User: The target is a BFN domain-containing protein.

Target sequence: MAVRVKARVRSGGNEIIGYALVNSGYETDSPELLVPSEMAEALGVYPNVKEAVVERYRAVGGSEVRMLRLREAGEVEVLAEGRSSQPVRCDLVVSEGEDELIISDKLASKLGIVIIDPGEGVWCFRDELGKRERR

Starting minibinder sequence: DAAERARLRRTARGLLRWWARREDLISFEEFSSPERMRRQFPADEAREIIAFLREFYREYLRERGQ

A model of the two together, with the target as the first chain:
Amino acid sequence: MAVRVKARVRSGGNEIIGYALVNSGYETDSPELLVPSEMAEALGVYPNVKEAVVERYRAVGGSEVRMLRLREAGEVEVLAEGRSSQPVRCDLVVSEGEDELIISDKLASKLGIVIIDPGEGVWCFRDELGKRERR
Amino acid sequence: DAAERARLRRTARGLLRWWARREDLISFEEFSSPERMRRQFPADEAREIIAFLREFYREYLRERGQ
Repeated sequence: MAVRVKARVRSGGNEIIGYALVNSGYETDSPELLVPSEMAEALGVYPNVKEAVVERYRAVGGSEVRMLRLREAGEVEVLAEGRSSQPVRCDLVVSEGEDELIISDKLASKLGIVIIDPGEGVWCFRDELGKRERR
Repeated sequence: DAAERARLRRTARGLLRWWARREDLISFEEFSSPERMRRQFPADEAREIIAFLREFYREYLRERGQ
């Protein structure tokens, strides 16, 4: 079991609330959120994207996987019992191959997420370290 | 809340549009299953989203005819 958080994702006046995986090791140069294409369409940012950058990746086995990067198109807020994080602007990376929202390391850092026990899904906000744990 | 309900309705509309382009790959019943929806959305929102999805699916079937 991994750390998952409830996230509010906003873009272009639209919003969804969903669960997001906090994936240690999702390293990026800037904050980004990987978004399943169905959730991106629910958010209203897919498939009619005007400023997307198409990125191509080679999957294990040699097939090409296409992702659409929407630079600084999203704003993410972690929703927790009794409080929320500050909103953080990020790229939205739309993927056909994923079925959950995935928070990059840089985005997690700016949201103030600290992973305490990834095997048990335990985390806290940075300002709660040593004081409160959340699951 | 009228605003939250409107947001959930828009979410469901987008999900149905996504599904309709892929109906030959995943059935509506599988796509809209409570188990699948609860993995992505909080339980209370998932329930409302499923209700709107079913409403829109019925509209979709009518628009396809017969």

Reply: All structures and effects on binding described here come from computational prediction, and none is measured.

User: For the first trial, assess whether W18Y with R22W damages binding to the target.

Reply: It does; predicted binding suffers badly. In the binder's first helix, W18 hydrogen-bonds to the target's S37 and packs against S37, E38 and E41, while R22 forms a salt bridge with the target's E96. The variant has no reliable bound pose. A smaller ring at 18 or the lost charge at 22 could be responsible. The starting design remains the incumbent.

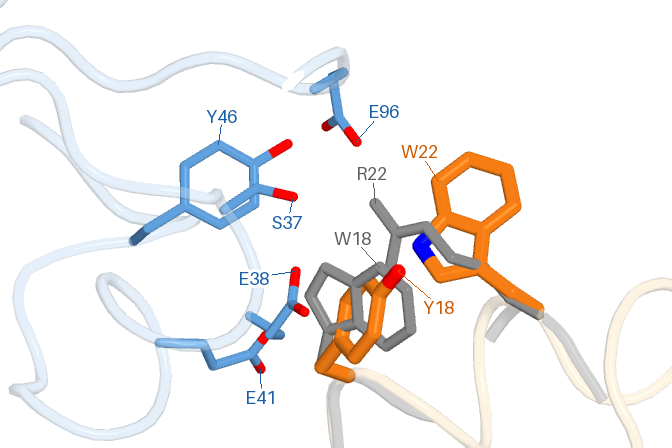
W18Y and R22W overlaid on the earlier pose near target S37, E38, E41 and E96, with old side chains gray, new ones orange and target residues blue. Dashes in these pictures mark polar contacts in a single prediction; a bond that most other predictions lack is treated as absent in the text.

User: Determine whether the R10Q and T11V variant retains, exceeds or falls short of the incumbent's binding.

Reply: It falls far short in the prediction, with no dependable placement on the target. Both first-helix residues made only glancing contact, R10 with the target's N14 and A42, and T11 with its E15, I16 and A42. The swaps remove a charge and a hydroxyl, but such light contacts don't explain so large a loss.

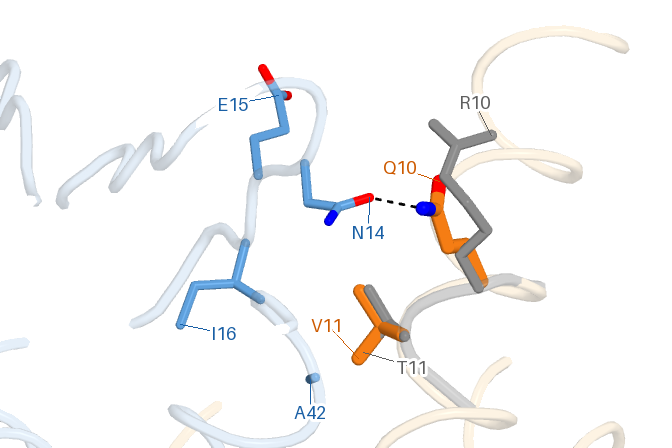
R10Q and T11V beside target N14, E15, I16 and A42.

User: Does E45D hurt the binder's binding?

Reply: No, it is predicted to help. E45, in the binder's fourth helix, rests against the target's I17, whereas the shorter aspartate only grazes it. Drawing a carboxylate back from a hydrophobic side chain may be favorable, though no new contact accounts for the gain. The E45D variant becomes the incumbent.

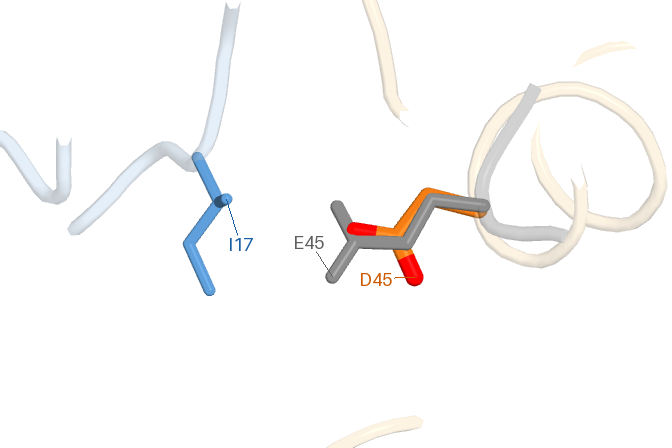
E45D next to target I17.

User: If we make F31L and P42F, do we lose affinity?

Reply: Yes, predicted affinity falls steeply, and no convincing complex emerges. F31, in the binder's second helix, only brushed the target's E38, while P42, in a loop, sat against the target's strand residues K6 and I17. Replacing a compact, rigid proline may disturb that loop's fit, but F31L could also contribute.

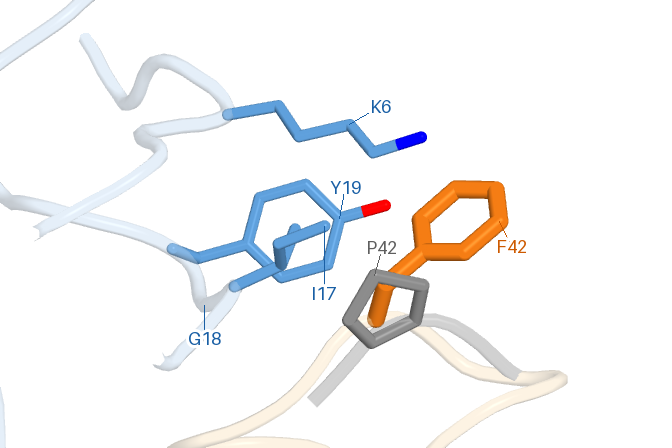
P42F near target K6, I17, G18 and Y19.

User: Would the R7M variant be preferred over the incumbent for engaging the target?

Reply: No, the incumbent is predicted to bind better. R7, in the binder's first helix, lies along the target's E15 and I17 and forms a salt bridge with E15. Methionine keeps the packing but loses the bridge, which suggests that the charge matters as well as the long side chain.

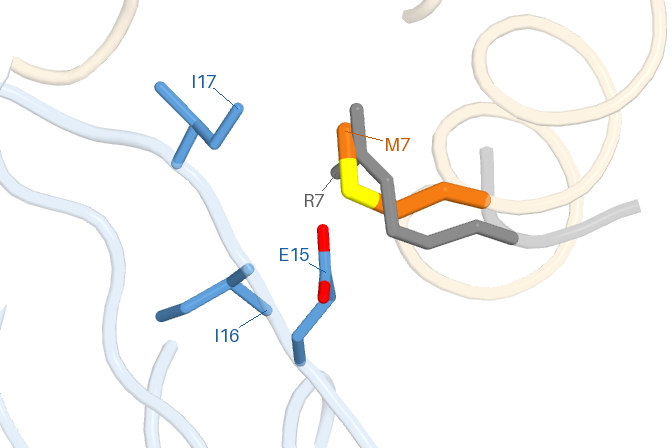
R7M against target E15, I16 and I17.

User: Rate F31L with F41E as positive, negative or null for affinity.

Reply: Strongly negative, most likely, and the prediction settles on no clear pose. The binder's loop residue F41 packed against the target's M39, and glutamate would put a charge into that hydrophobic contact. F31L, at a position just skimming the target's E38, also appeared in the unfavorable pair with P42F, so the blame can't be assigned.

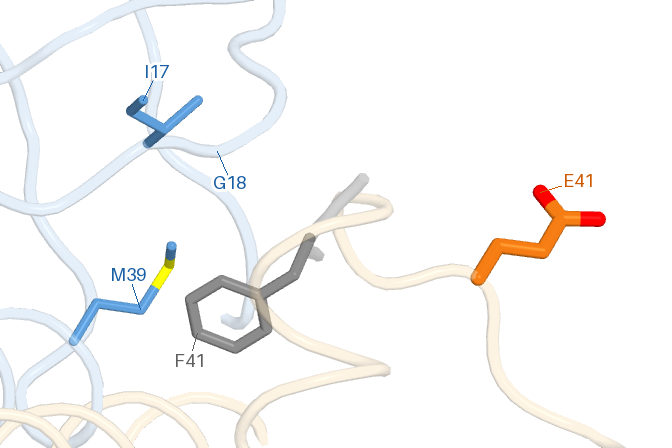
F41E overlaid on the earlier pose near target I17, G18 and M39.

User: Assess whether R22Y damages binding.

Reply: It does; predicted binding suffers. The binder's tyrosine still reaches the target's loop residue E96, but offers a hydrogen bond where arginine made a salt bridge. A neutral donor appears to be only a partial substitute for a positive charge here.

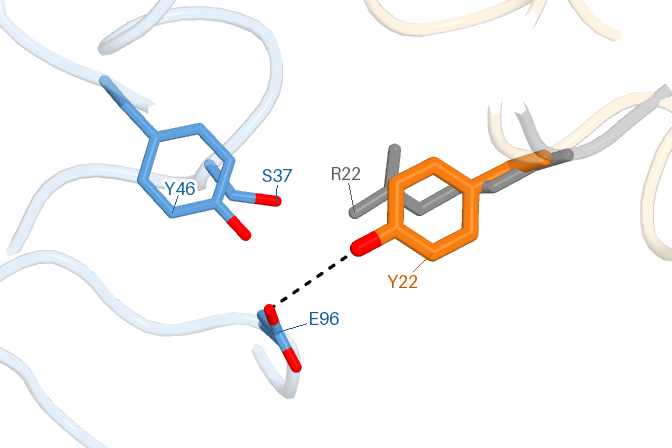
R22Y with target S37, Y46 and E96.

User: Determine whether the R7H variant retains, exceeds or falls short of the incumbent's binding.

Reply: It falls far short, as modelled. Histidine hydrogen-bonds to the target's E15 backbone and packs against E15 and I16, but the salt bridge and the I17 contact are gone. Methionine kept I17 and cost less, so the binder's position 7 seems to need both reach and charge.

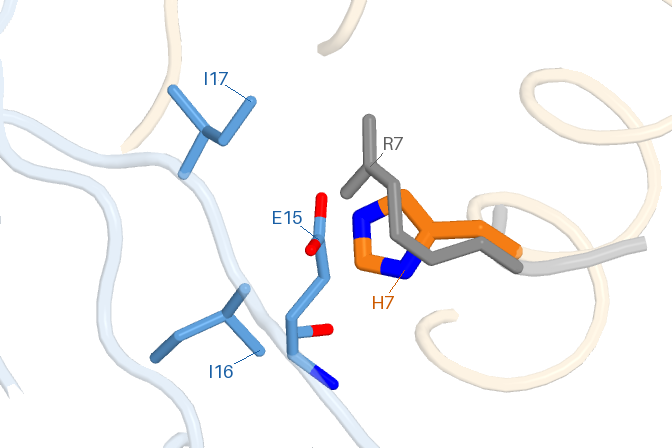
R7H against target E15, I16 and I17.

User: Does W18Q hurt binding?

Reply: Yes, it hurts predicted binding severely, leaving no trustworthy pose. Glutamine can donate a hydrogen bond, as the binder's tryptophan did to the target's S37, but it lacks the broad ring that covered S37, E38 and E41. Since this swap comes alone, it points to that packing against the target's helix as a likely anchor.

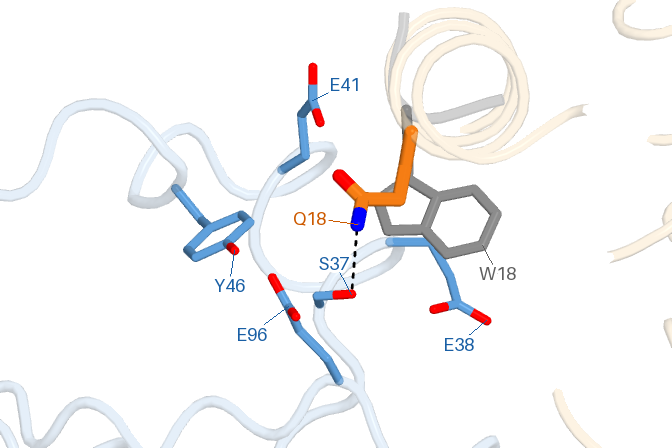
W18Q near target S37, E38, E41 and E96.

User: If we make R7I and W18H, do we lose affinity?

Reply: Yes, predicted affinity drops sharply, and the binder's placement becomes uncertain. Isoleucine cannot make R7's salt bridge with the target's E15, and histidine offers much less surface than W18 to the target's S37, E38 and E41. Both positions have proved sensitive alone, so either swap could be enough.

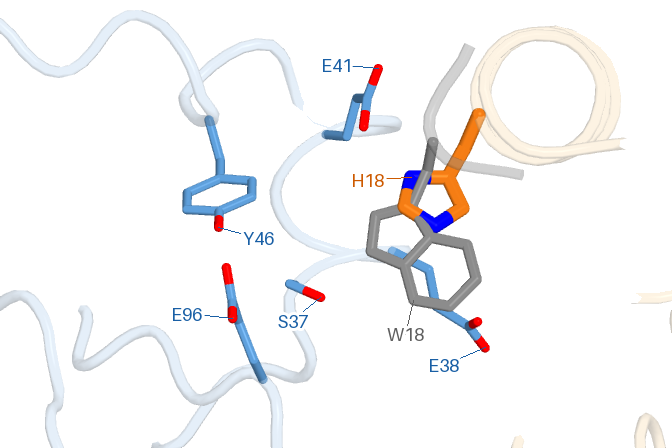
W18H near target S37, E38, E41 and E96.

User: Would the F41M variant be preferred over the incumbent?

Reply: No, the incumbent is predicted to bind far better, and the variant finds no credible pose. Methionine is hydrophobic too, but flexible and without a flat face. The binder's contact with the target's M39, or the shape of the loop presenting it, probably depends on the phenylalanine ring.

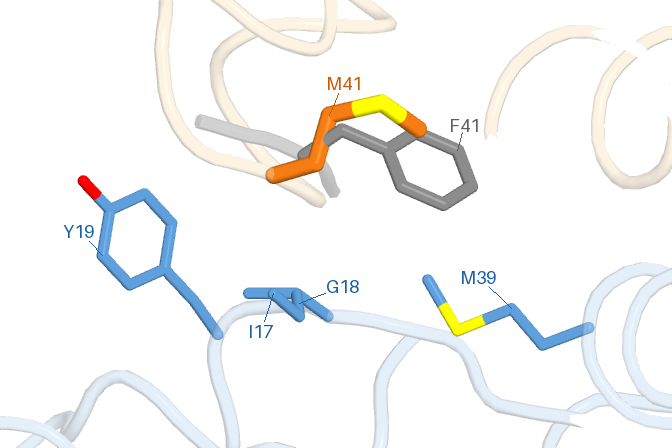
F41M near target I17, G18, Y19 and M39.

User: Rate R17N with R38I as positive, negative or null for affinity.

Reply: Null, most likely; predicted binding is about the same. Position 17, in the binder's first helix, grazes the target's E41 before and after, and position 38, in the third helix, does likewise with the target's Y19. Neither arginine seems to contribute much in this design. The incumbent stays.

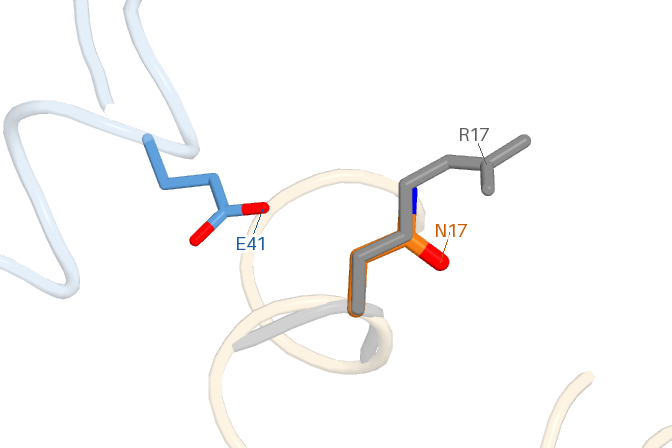
R17N beside target E41.

User: Assess whether R13A with Q40M damages binding.

Reply: It doesn't; predicted binding improves. Position 13, in the binder's first helix, has no lasting target contact either way. Q40, in the third helix, hydrogen-bonded to the target's E38 and to the backbone of D99. Methionine gives up those bonds, keeps the backbone-to-backbone hydrogen bond with the target's Y19, and packs against E38 as well as M39. The binder's R17 also gains a salt bridge with the target's E41.

Added packing and the new bridge may explain the gain, but neither swap can be credited separately. Both join E45D in the new incumbent.

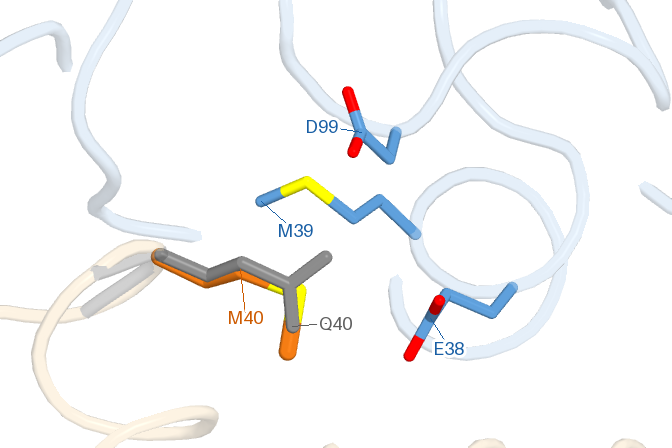
Q40M with target E38, M39 and D99.

User: Determine whether the R22I variant retains, exceeds or falls short of the incumbent's binding.

Reply: It falls far short in the prediction, with no well-defined complex. Short, nonpolar isoleucine can offer the target's E96 neither arginine's salt bridge nor tyrosine's hydrogen bond. Its branched shape is also less suited to the binder's helix.

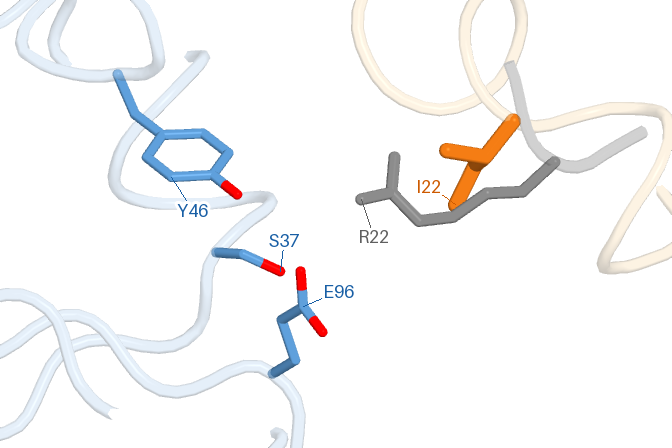
R22I near target S37, Y46 and E96.

User: Does R21M hurt binding?

Reply: Yes, it hurts predicted binding. R21, in the binder's first helix, forms a salt bridge with the target's E41, while methionine makes no consistent target contact. The binder's R17 now packs against E41, but that apparently doesn't make up for the lost charge pair.

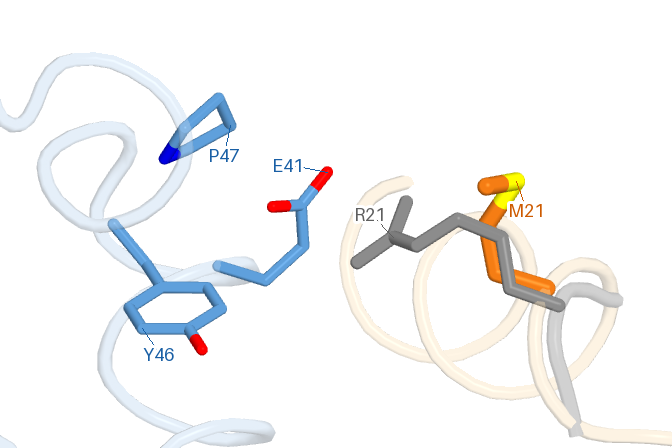
R21M near target E41, Y46 and P47.

User: If we make R17Y and P42E, do we lose affinity?

Reply: Yes, predicted affinity falls heavily, and no reliable pose remains. Tyrosine cannot keep the salt bridge that the binder's R17 now makes with the target's E41. Glutamate replaces the proline that fitted against the target's K6 and I17, and any attraction to K6 appears insufficient. Either swap may be responsible.

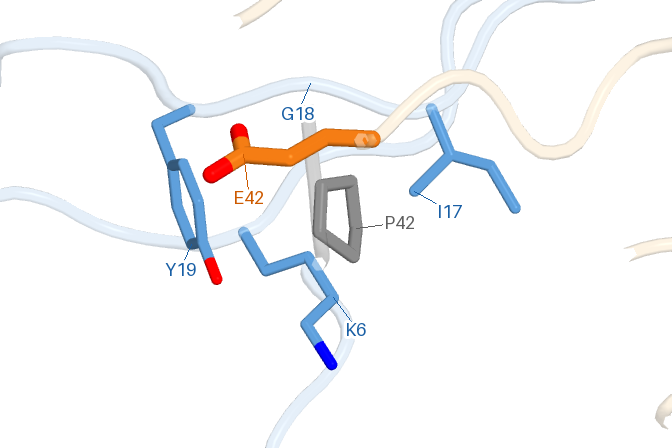
P42E overlaid on the earlier pose near target K6, I17, G18 and Y19.

User: Would the T11N variant be preferred over the incumbent?

Reply: Yes, it is predicted to bind better. The binder's T11 only brushed the target's E15, I16 and A42. Asparagine hydrogen-bonds to the backbones of E15 and A42, linking a target strand to a target helix. Its amide seems to reach groups that threonine could not, and that the valine tried earlier has no means of bonding to. T11N is carried forward.

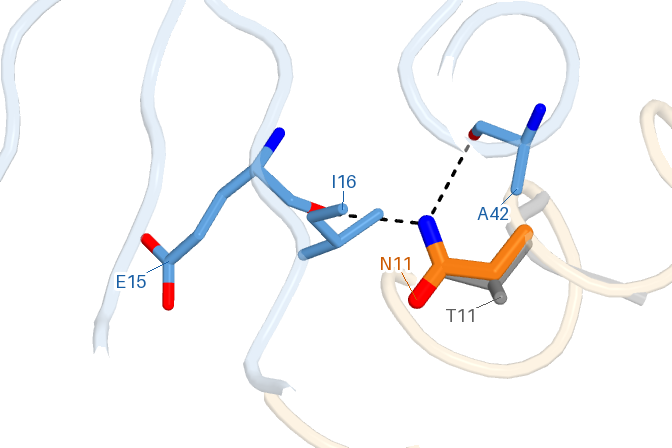
T11N with target E15, I16 and A42.

User: Which design is best overall?

Reply: The one carrying T11N, R13A, Q40M and E45D. It is predicted to bind far better than the starting design, with a confidently modelled interface.

Final sequence: DAAERARLRRNAAGLLRWWARREDLISFEEFSSPERMRRMFPADDAREIIAFLREFYREYLRERGQ

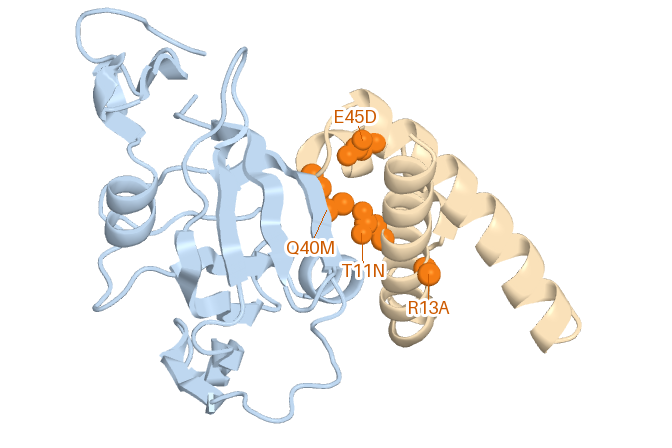
The whole final complex, with the target pale blue, the binder pale orange and side chains that differ from the start as orange spheres.

User: What does this target want from a binder?

Reply: The predictions favor long, positive side chains facing the target's glutamates: binder R7 for E15, R21 for E41 and R22 for E96. Neutral replacements at each of these lower predicted binding. The binder's R17 and R36 add salt bridges to E41 and E38, though neither was tested alone.

They also favor large aromatic rings, with binder W18 on the target's helix at S37, E38 and E41, and F41 on M39. The binder's N11 supplies an amide for the target's backbone, and the short D45 is preferred to glutamate beside I17. Binder M40 packs on E38 and M39 while its backbone pairs with Y19, although it arrived together with R13A. The untested L15 lies against the target's E38 and A42.

The swaps to avoid are those that neutralize the binder's R7, R21 or R22, or replace the rings of W18 or F41. Its P42, nestled against the target's K6, I17 and Y19, is also safest kept, though the evidence there comes only from paired swaps.